Interviewer: The target is a DGC domain protein from Clostridia: MFENNKSVLCLVTCPGGSNVSLLAYKAATLLEKEGNGKFVRLGGEQFKEKDLKRLADAAKYAKQWVLIEGCIKGCGKKVLDGAGIEVDKHFLVTSLGIERENKIDYTDEELEQVLTAIKAMLD

The starting minibinder is: QLEYLIDNPNKENFEKAYKYLMKESKGKVKQFFKKVFGLSEDDDDEEVEEFIQDVMKDRKDFFDEPEDPKEEVKKNLRDFFYRILDFINN

Computed backbone of the complex, before any changes:
């Protein structure tokens, strides 16, 4: 249960196979662990029935929707649009100058940069 | 045999290697993904398997990226599978 019901943020990202997708996913996971929101996990690009159900269930309590994506090619916006959910805050990892690459790797500095930027956006 | 597929990466061999690992070492492959991607320990097996499928599809699709040098794509995918194997054989 969240410590603070007045700040129920639903954090959304999609899984992916790139460095920026991994950074987005790790950031959402850590933000949830720190109490900064509820991470609503989605599958990939396809509109899966499970994803729609997860979003519908979260919509019962969500006060804000925060979409965290690796890059502009991310599927999360399409999924949320398909579910009729308006994104309140949208963050792209590549907006920090972190280039999308075909690797499952990142530096601690990149993760810290991403987390700091998202927390500033959430304030 | 698995090493041949990993050492000679293309879309077909990538898929074969992935299917082989999921057939022979599914539990350890799931543990690898949970650790590397920071998945919740509470996620059920079906959710973890769907996540793995989505990640592997995205990684396979890098073969179709016209901007990426194909030698670097092959190296990174080979390195990815060897990271999984190193984890399995720990």
């Amino acid at each position: 249960m969240f410590e603070n019901n007045k700040s129920v943020l639903c954090l959304v990202t999609c899984p992916g196979g790139s460095n920026v997708s991994l950074l987005a996913y790790k950031a959402a996971t850590l933000l949830e662990k720190e109490g900064n929101g509820k991470f609503v996990r989605l599958g990939g690009e396809q509109f899966k029935e499970k994803d729609l159900k997860r979003l519908a269930d979260a919509a019962k309590y969500a006060k804000q929707w925060v979409l965290i994506e690796g890059c502009i090619k991310g599927c999360g916006k399409k999924v949320l649009d398909g579910a009729g959910i308006e994104v309140d805050k949208h963050f792209l990892v590549t907006s920090l100058g972190i280039e999308r690459e075909n690797k499952i790797d990142y530096t601690d500095e990149e993760l810290e940069q991403v987390l700091t930027a998202i927390k500033a956006m959430l304030d | 045999q698995l090493e041949y597929l990993i050492d000679n990466p293309n879309k077909e061999n990538f898929e074969k290697a992935y299917k082989y690992l999921m057939k022979e070492s599914k539990g350890k492959v799931k543990q690898f993904f949970k650790k590397v991607f920071g998945l919740s320990e509470d996620d059920d097996d079906e959710e973890v398997e769907e996540f793995i499928q989505d990640v592997m599809k995205d990684r396979k699709d890098f073969f179709d990226e016209p901007e990426d040098p194909k030698e670097e794509v092959k190296k990174n995918l080979r390195d990815f599978f060897y990271r999984i194997l190193d984890f399995i054989n720990n």

Designer: All structures and binding changes here are computed predictions, unconfirmed by measurement.

Interviewer: The first round is K35->A + R59->N. Binder K35 grazes target K26, while R59 hydrogen-bonds to the target backbone at G17 and N102. How would engagement change?

Designer: It is predicted to weaken sharply. No reliable pose emerges, possibly because asparagine cannot reach those backbone groups. The start remains the parent sequence.

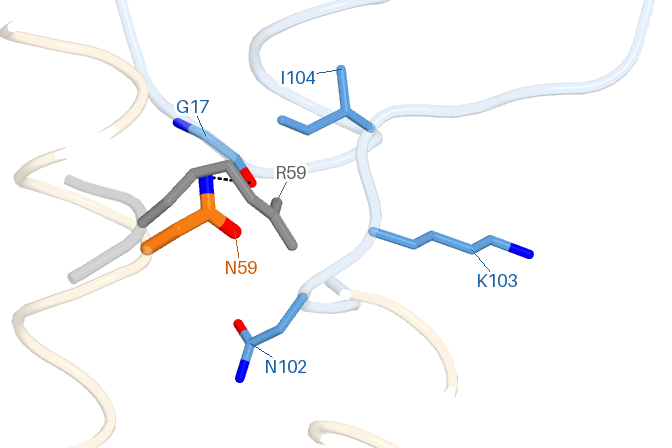
R59->N is shown with the old side chain gray, the new one orange, and target G17, N102, K103 and I104 blue. Each close-up shows one of several predicted models, with close polar atoms joined by dashes; the text counts only contacts that most of the models share.

Interviewer: Suppose we swap in F37->Y + F51->L. F37, in binder helix 3, rests against target L22 and I104, and F51, in helix 4, against target P15 and Y25. An upgrade?

Designer: Yes, a large predicted upgrade, and both substitutions enter the parent sequence. Tyrosine lies against target L22 and Y25 and hydrogen-bonds to the G16 backbone, while leucine keeps phenylalanine's partners. The added hydroxyl may anchor the ring, though either substitution could be responsible.

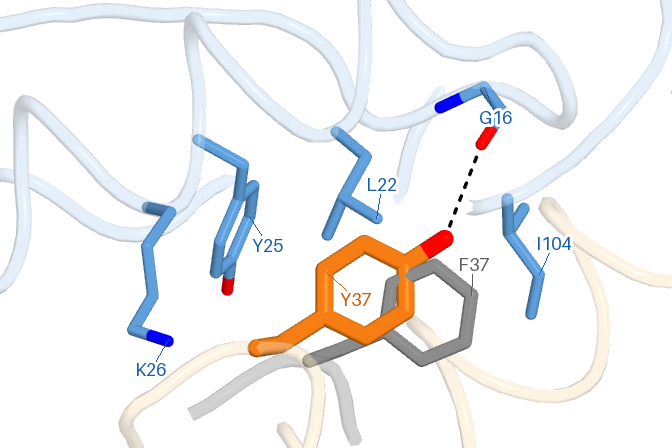
F37->Y is shown with target G16, L22, Y25 and I104.

Interviewer: How would you classify L51->E + F62->N? Binder L51 meets target P15 and Y25, and F62, also in helix 4, covers target G17, S18, R100 and N102.

Designer: Strongly affinity-reducing in the prediction, with no dependable pose. Burying a charge and removing an aromatic ring could both be costly.

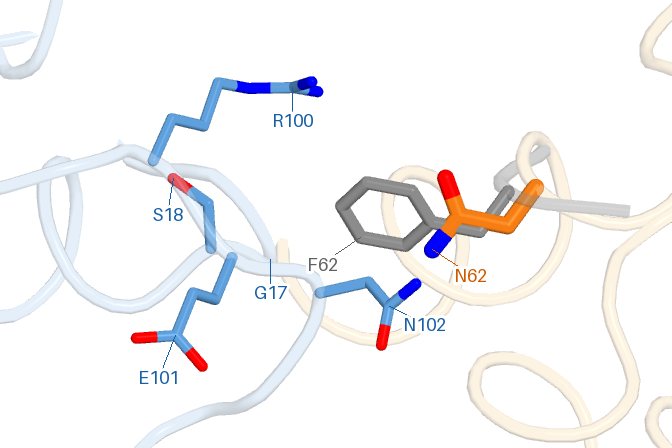
F62->N is overlaid on the parent's pose beside target G17, S18, R100 and N102.

Interviewer: Does predicted binding rise after L39->V + R83->L? Binder loop residue L39 touches target Y25 and R41, and R83, in helix 5, bonds to the target's I104 backbone.

Designer: No, it is expected to fall steeply. Valine only brushes the target and leucine finds no stable contact, suggesting that lost reach and a lost hydrogen bond are the trouble.

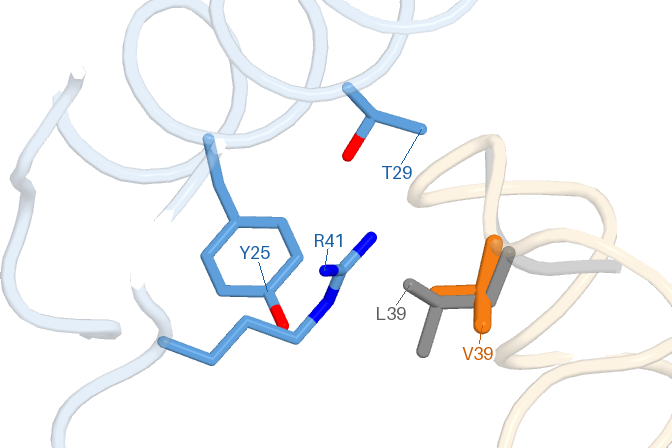
L39->V is shown with target Y25, T29 and R41.

Interviewer: Would D58->F + E65->A outcompete the parent sequence? D58, in binder helix 4, bonds to the target's G17 backbone, and binder loop residue E65 pairs with target R100.

Designer: No, it is predicted to lose badly, without a convincing pose. A bulky ring may crowd the target's glycine loop, and alanine cannot form a salt bridge.

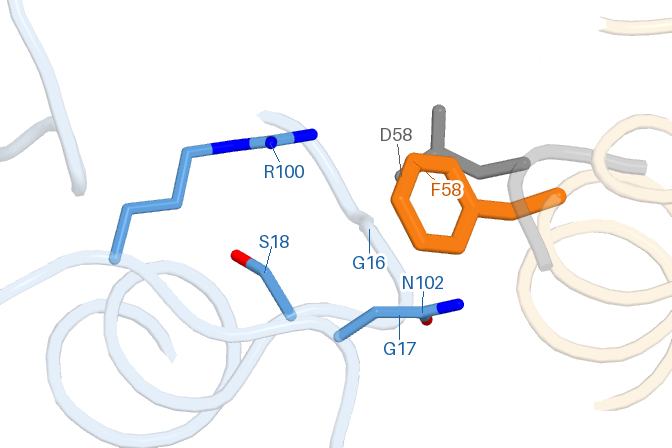
D58->F is shown with target G16, G17, S18 and R100.

Interviewer: In binder helix 4, E47 pairs with target R54, while E50 bridges target K50 and R54 and touches F47. How would E47->D + E50->D change engagement?

Designer: Modelled engagement weakens greatly. Both aspartates still form salt bridges, but binder Q53 loses target Q46 and F47. Reach appears to matter alongside charge.

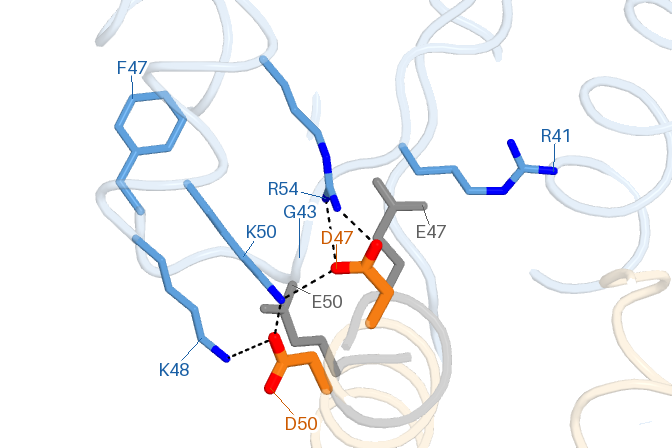
E47->D + E50->D is shown with target F47, K48, K50 and R54.

Interviewer: Would D54->A + R59->K be an upgrade? D54, in binder helix 4, contacts target P15, G44 and the E45 backbone, and R59 bonds to target G17 and N102.

Designer: No, more of a predicted wash, so the parent sequence stays. Alanine retains target P15 and lysine retains the bond to G17, which may be enough.

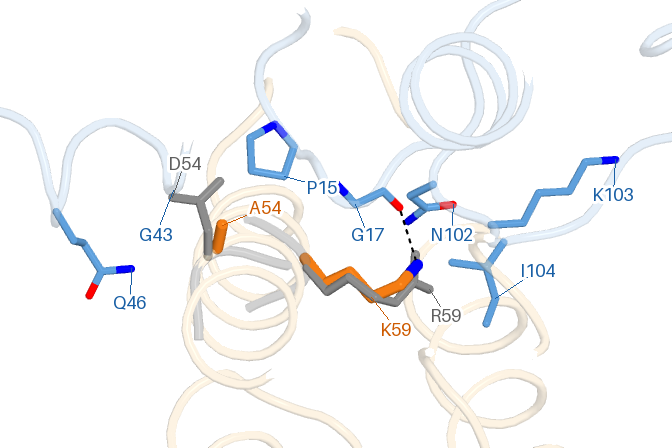
D54->A + R59->K is shown with target P15, G17, G43 and N102.

Interviewer: Classify V36->Y + E50->T. V36, in binder helix 3, leans on target L22, and E50 holds target F47, K50 and R54.

Designer: It is computed to be strongly affinity-reducing. Tyrosine adds contacts with target K26 and I104, but threonine sits against target G43 without the salt bridges. That loss may outweigh the additions.

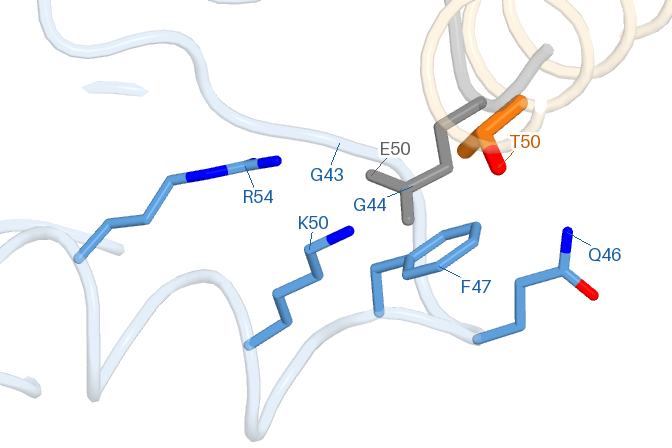
E50->T is shown with target G43, F47, K50 and R54.

Interviewer: Binder V55, in helix 4, skims target P15, G16 and G17, and V73, in helix 5, skims target N102. Does predicted binding rise after V55->R + V73->T?

Designer: No, it drops sharply in the prediction. Threonine stays marginal and arginine bonds to the target's G43 backbone, but binder D43 and E46 lose their salt bridges. The bulky arginine may shift the helix.

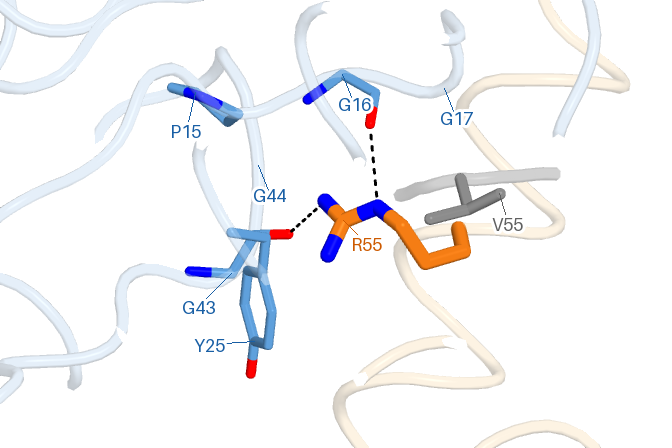
V55->R is shown with target P15, G16, G17 and G43.

Interviewer: Would E47->K + F62->S beat the parent sequence? Binder E47 contacts target R41 and R54, and F62 spans the target loops carrying G17 and N102.

Designer: No, it is expected to lose. Both new side chains make only glancing contact. Lysine probably suits the target's arginines poorly, and serine seems too small to span the loops.

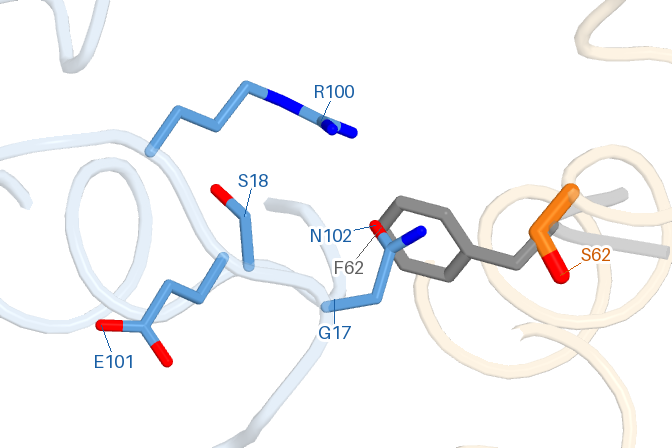
F62->S is shown with target G17, S18, R100 and N102.

Interviewer: What would Y37->H + D58->Q do to engagement? Binder Y37 and D58 hydrogen-bond to the target backbone at G16 and G17, respectively.

Designer: Predicted engagement is far weaker, with no trustworthy pose. Both replacements can form hydrogen bonds, so shape or charge may matter beyond polarity.

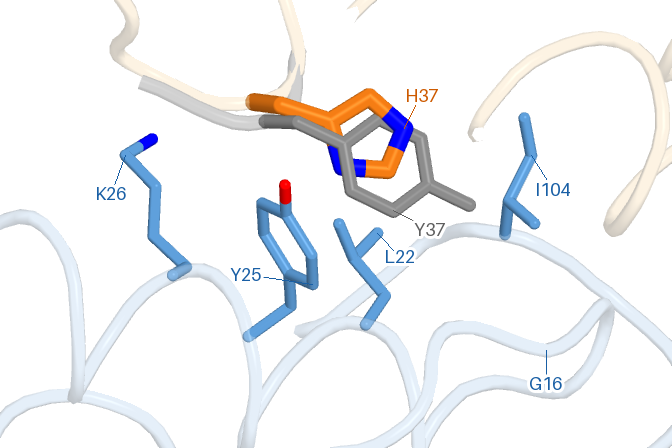
Y37->H is overlaid on the parent's pose beside target G16, L22 and Y25.

Interviewer: Suppose we introduce G38->H + R83->M. Binder loop residue G38 grazes target K26 and T29, and R83 bonds to target I104. An upgrade?

Designer: No, a major predicted downgrade, and the binder's placement becomes uncertain. The loop may need glycine's flexibility, and methionine cannot donate arginine's hydrogen bond.

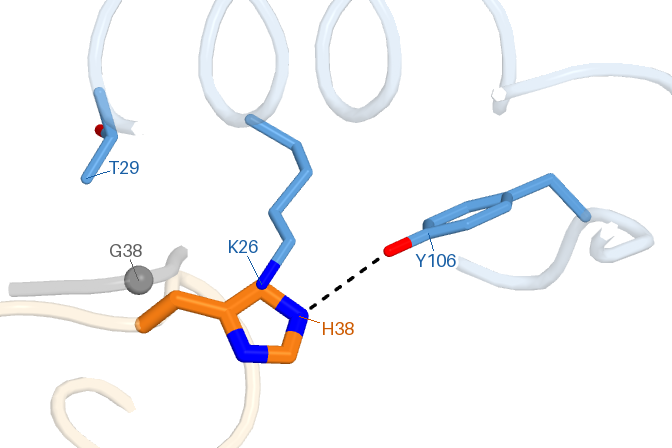
G38->H is shown with target K26, T29 and Y106.

Interviewer: How does L39->N + V73->H classify? Binder L39 rests on target Y25 and R41, while V73 scarcely reaches target N102.

Designer: Strongly affinity-reducing, as modelled. Asparagine hydrogen-bonds to target Y25, histidine remains peripheral, and binder E50 and Q53 lose target F47. A polar bond may be a poor replacement for leucine's packing.

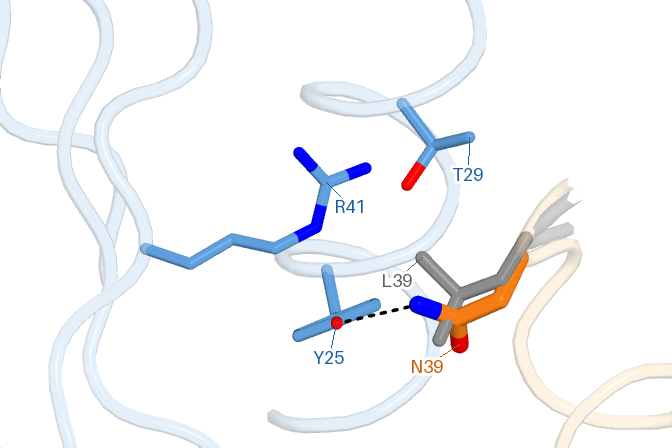
L39->N is shown with target Y25, T29 and R41.

Interviewer: Binder Y37 and L39 both press against target Y25. Is binding expected to rise after Y37->K + L39->K?

Designer: No, computed binding falls steeply, and no clear pose remains. Two charged side chains probably fit this largely hydrophobic patch badly.

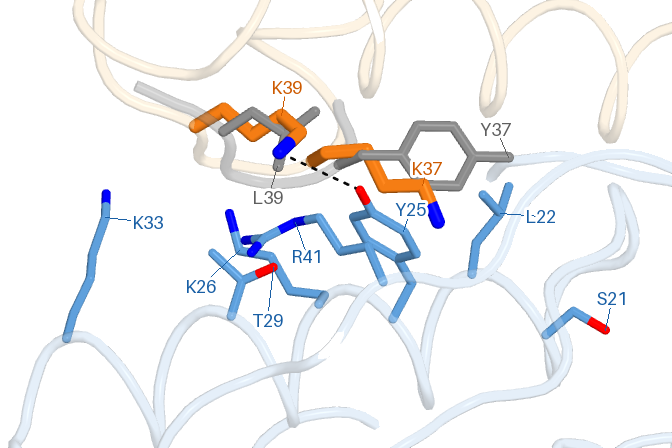
Y37->K + L39->K is shown with target L22, Y25, K26 and R41.

Interviewer: Would V73->N + N76->D outcompete the parent sequence? In binder helix 5, V73 brushes target N102 and N76 hydrogen-bonds to it.

Designer: No, it is predicted to lose heavily. Position 73 stays peripheral, aspartate touches target N102 without the bond, and binder R59 and F62 lose some packing. Trading an amide for a charge may unsettle this region.

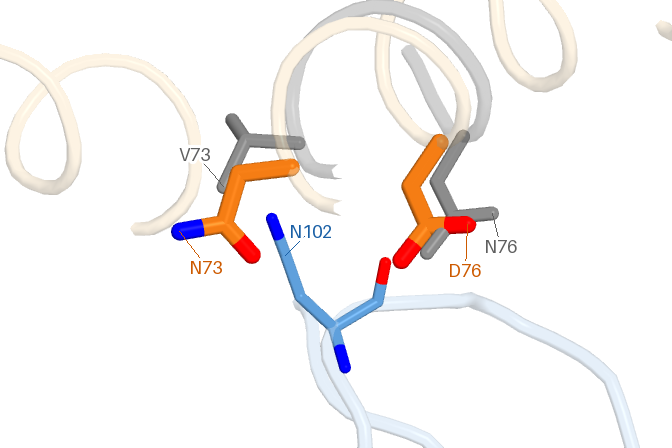
V73->N + N76->D is shown with target N102.

Interviewer: Binder loop residue D43 pairs with target R41, and E47 with target R54. How would D43->E + E47->D alter engagement?

Designer: It weakens in the prediction. Both salt bridges survive, but binder E50 and Q53 leave target F47. The altered lengths may pull helix 4 out of position.

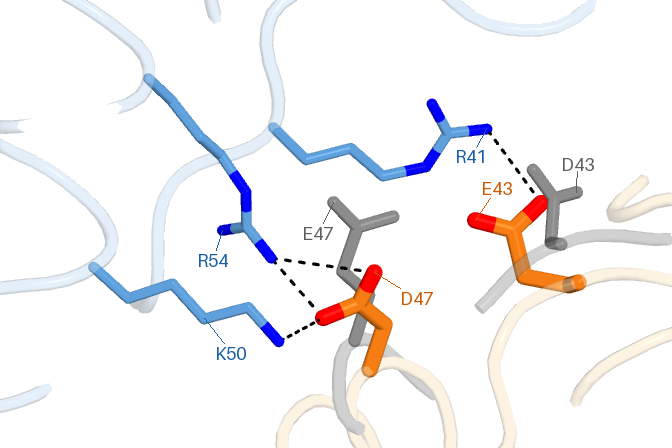
D43->E + E47->D is shown with target R41, K50 and R54.

Interviewer: Is E47->D + D54->G an upgrade? Binder E47 meets target R41 and R54, and D54 meets target P15, G44 and E45.

Designer: No, it is computed to be a wash, and neither is kept. Aspartate preserves both partners, while glycine makes only faint contact. Binder D54 appears dispensable, and E47->D can be tolerated in this pairing.

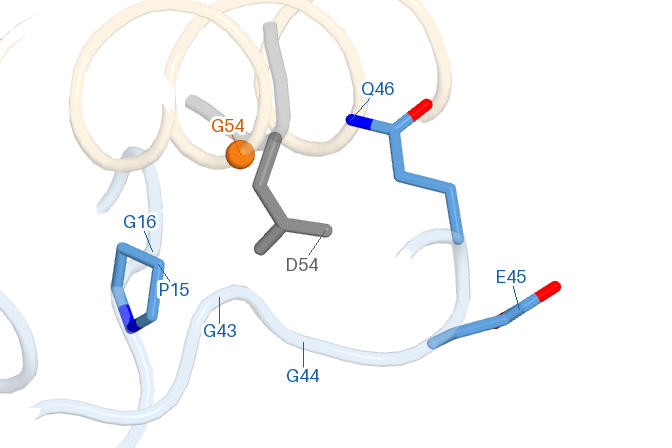
D54->G is shown with target P15, G43, G44 and E45.

Interviewer: Classify D54->S + D58->E. Binder D54 bonds to the target's E45 backbone, and D58 lies against target G16 and G17, bonding to the latter.

Designer: Affinity-enhancing in the prediction, and both join the parent sequence. Serine keeps target P15 and bonds to the G43 backbone. Glutamate keeps the glycine contacts and adds a salt bridge to target R100, probably through its longer reach. Either could supply the gain.

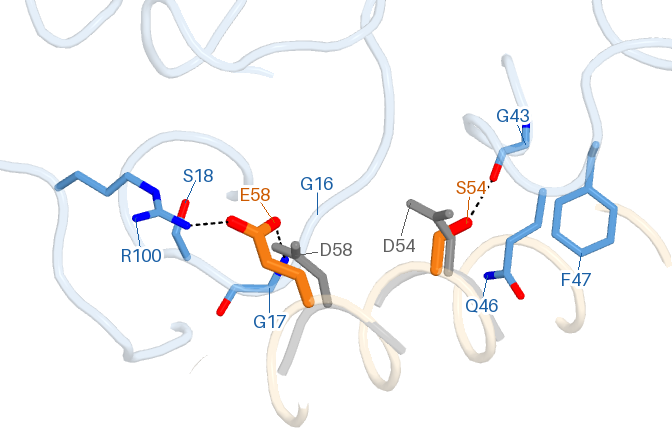
D54->S + D58->E is shown with target G16, G17, G43 and R100.

Interviewer: Would R59->K + D68->Y outcompete that parent sequence? Binder R59 bonds to the target backbone at G17 and N102, and binder loop residue D68 grazes target N102.

Designer: Yes, it is predicted to win, and both are kept. Lysine hydrogen-bonds to target G17 and N102, while tyrosine bonds to the backbone and side chain of target R100. Those added bonds may help, though neither substitution is tested alone.

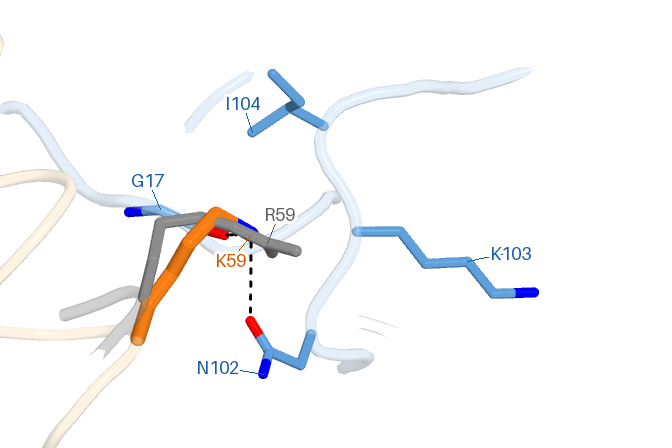
R59->K is shown with target G17, N102, K103 and I104.

Interviewer: Which design ranks best overall?

Designer: The one carrying F37->Y + F51->L + D54->S + D58->E + R59->K + D68->Y, predicted to bind far better than the start: QLEYLIDNPNKENFEKAYKYLMKESKGKVKQFFKKVYGLSEDDDDEEVEELIQSVMKEKKDFFDEPEYPKEEVKKNLRDFFYRILDFINN

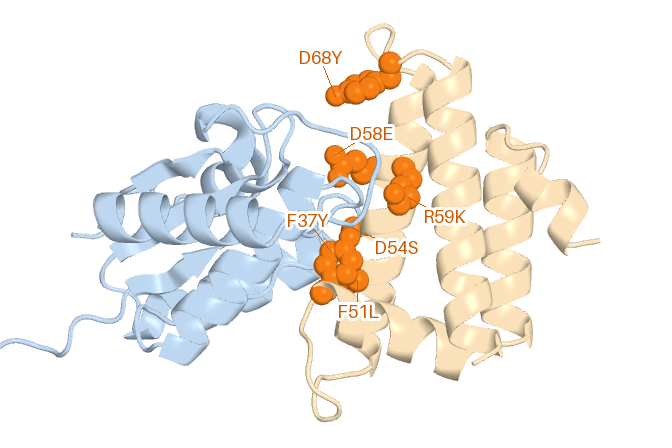
The final complex shows the target in pale blue, the binder in pale orange, and side chains differing from the start as orange spheres.

Interviewer: What does this target want from a binder?

Designer: The substitutions come in pairs, so individual preferences are inferred. The predictions favor hydrophobic packing around target P15, L22 and Y25, supplied by binder L39, L51 and Y37, whose hydroxyl also reaches the target's G16 backbone. Along the target's glycine-containing loops, they favor a small serine at binder position 54, valine at 55, glutamate at 58 and a long, positively charged hydrogen-bond donor at 59.

The target loop from R100 to I104 is best served by binder aromatics F62, Y68 and F80, an acid at 65, an amide at 76 and arginine at 83. Binder acids D43, E46 and E50 complement target R41, K50 and R54, with glutamate's length preferred at binder position 50.

The predictions argue against charged or small polar side chains at binder positions 37, 39, 51 and 62, bulk at 38, 55 or 58, a positive charge at 47, and hydrophobic replacements for R83.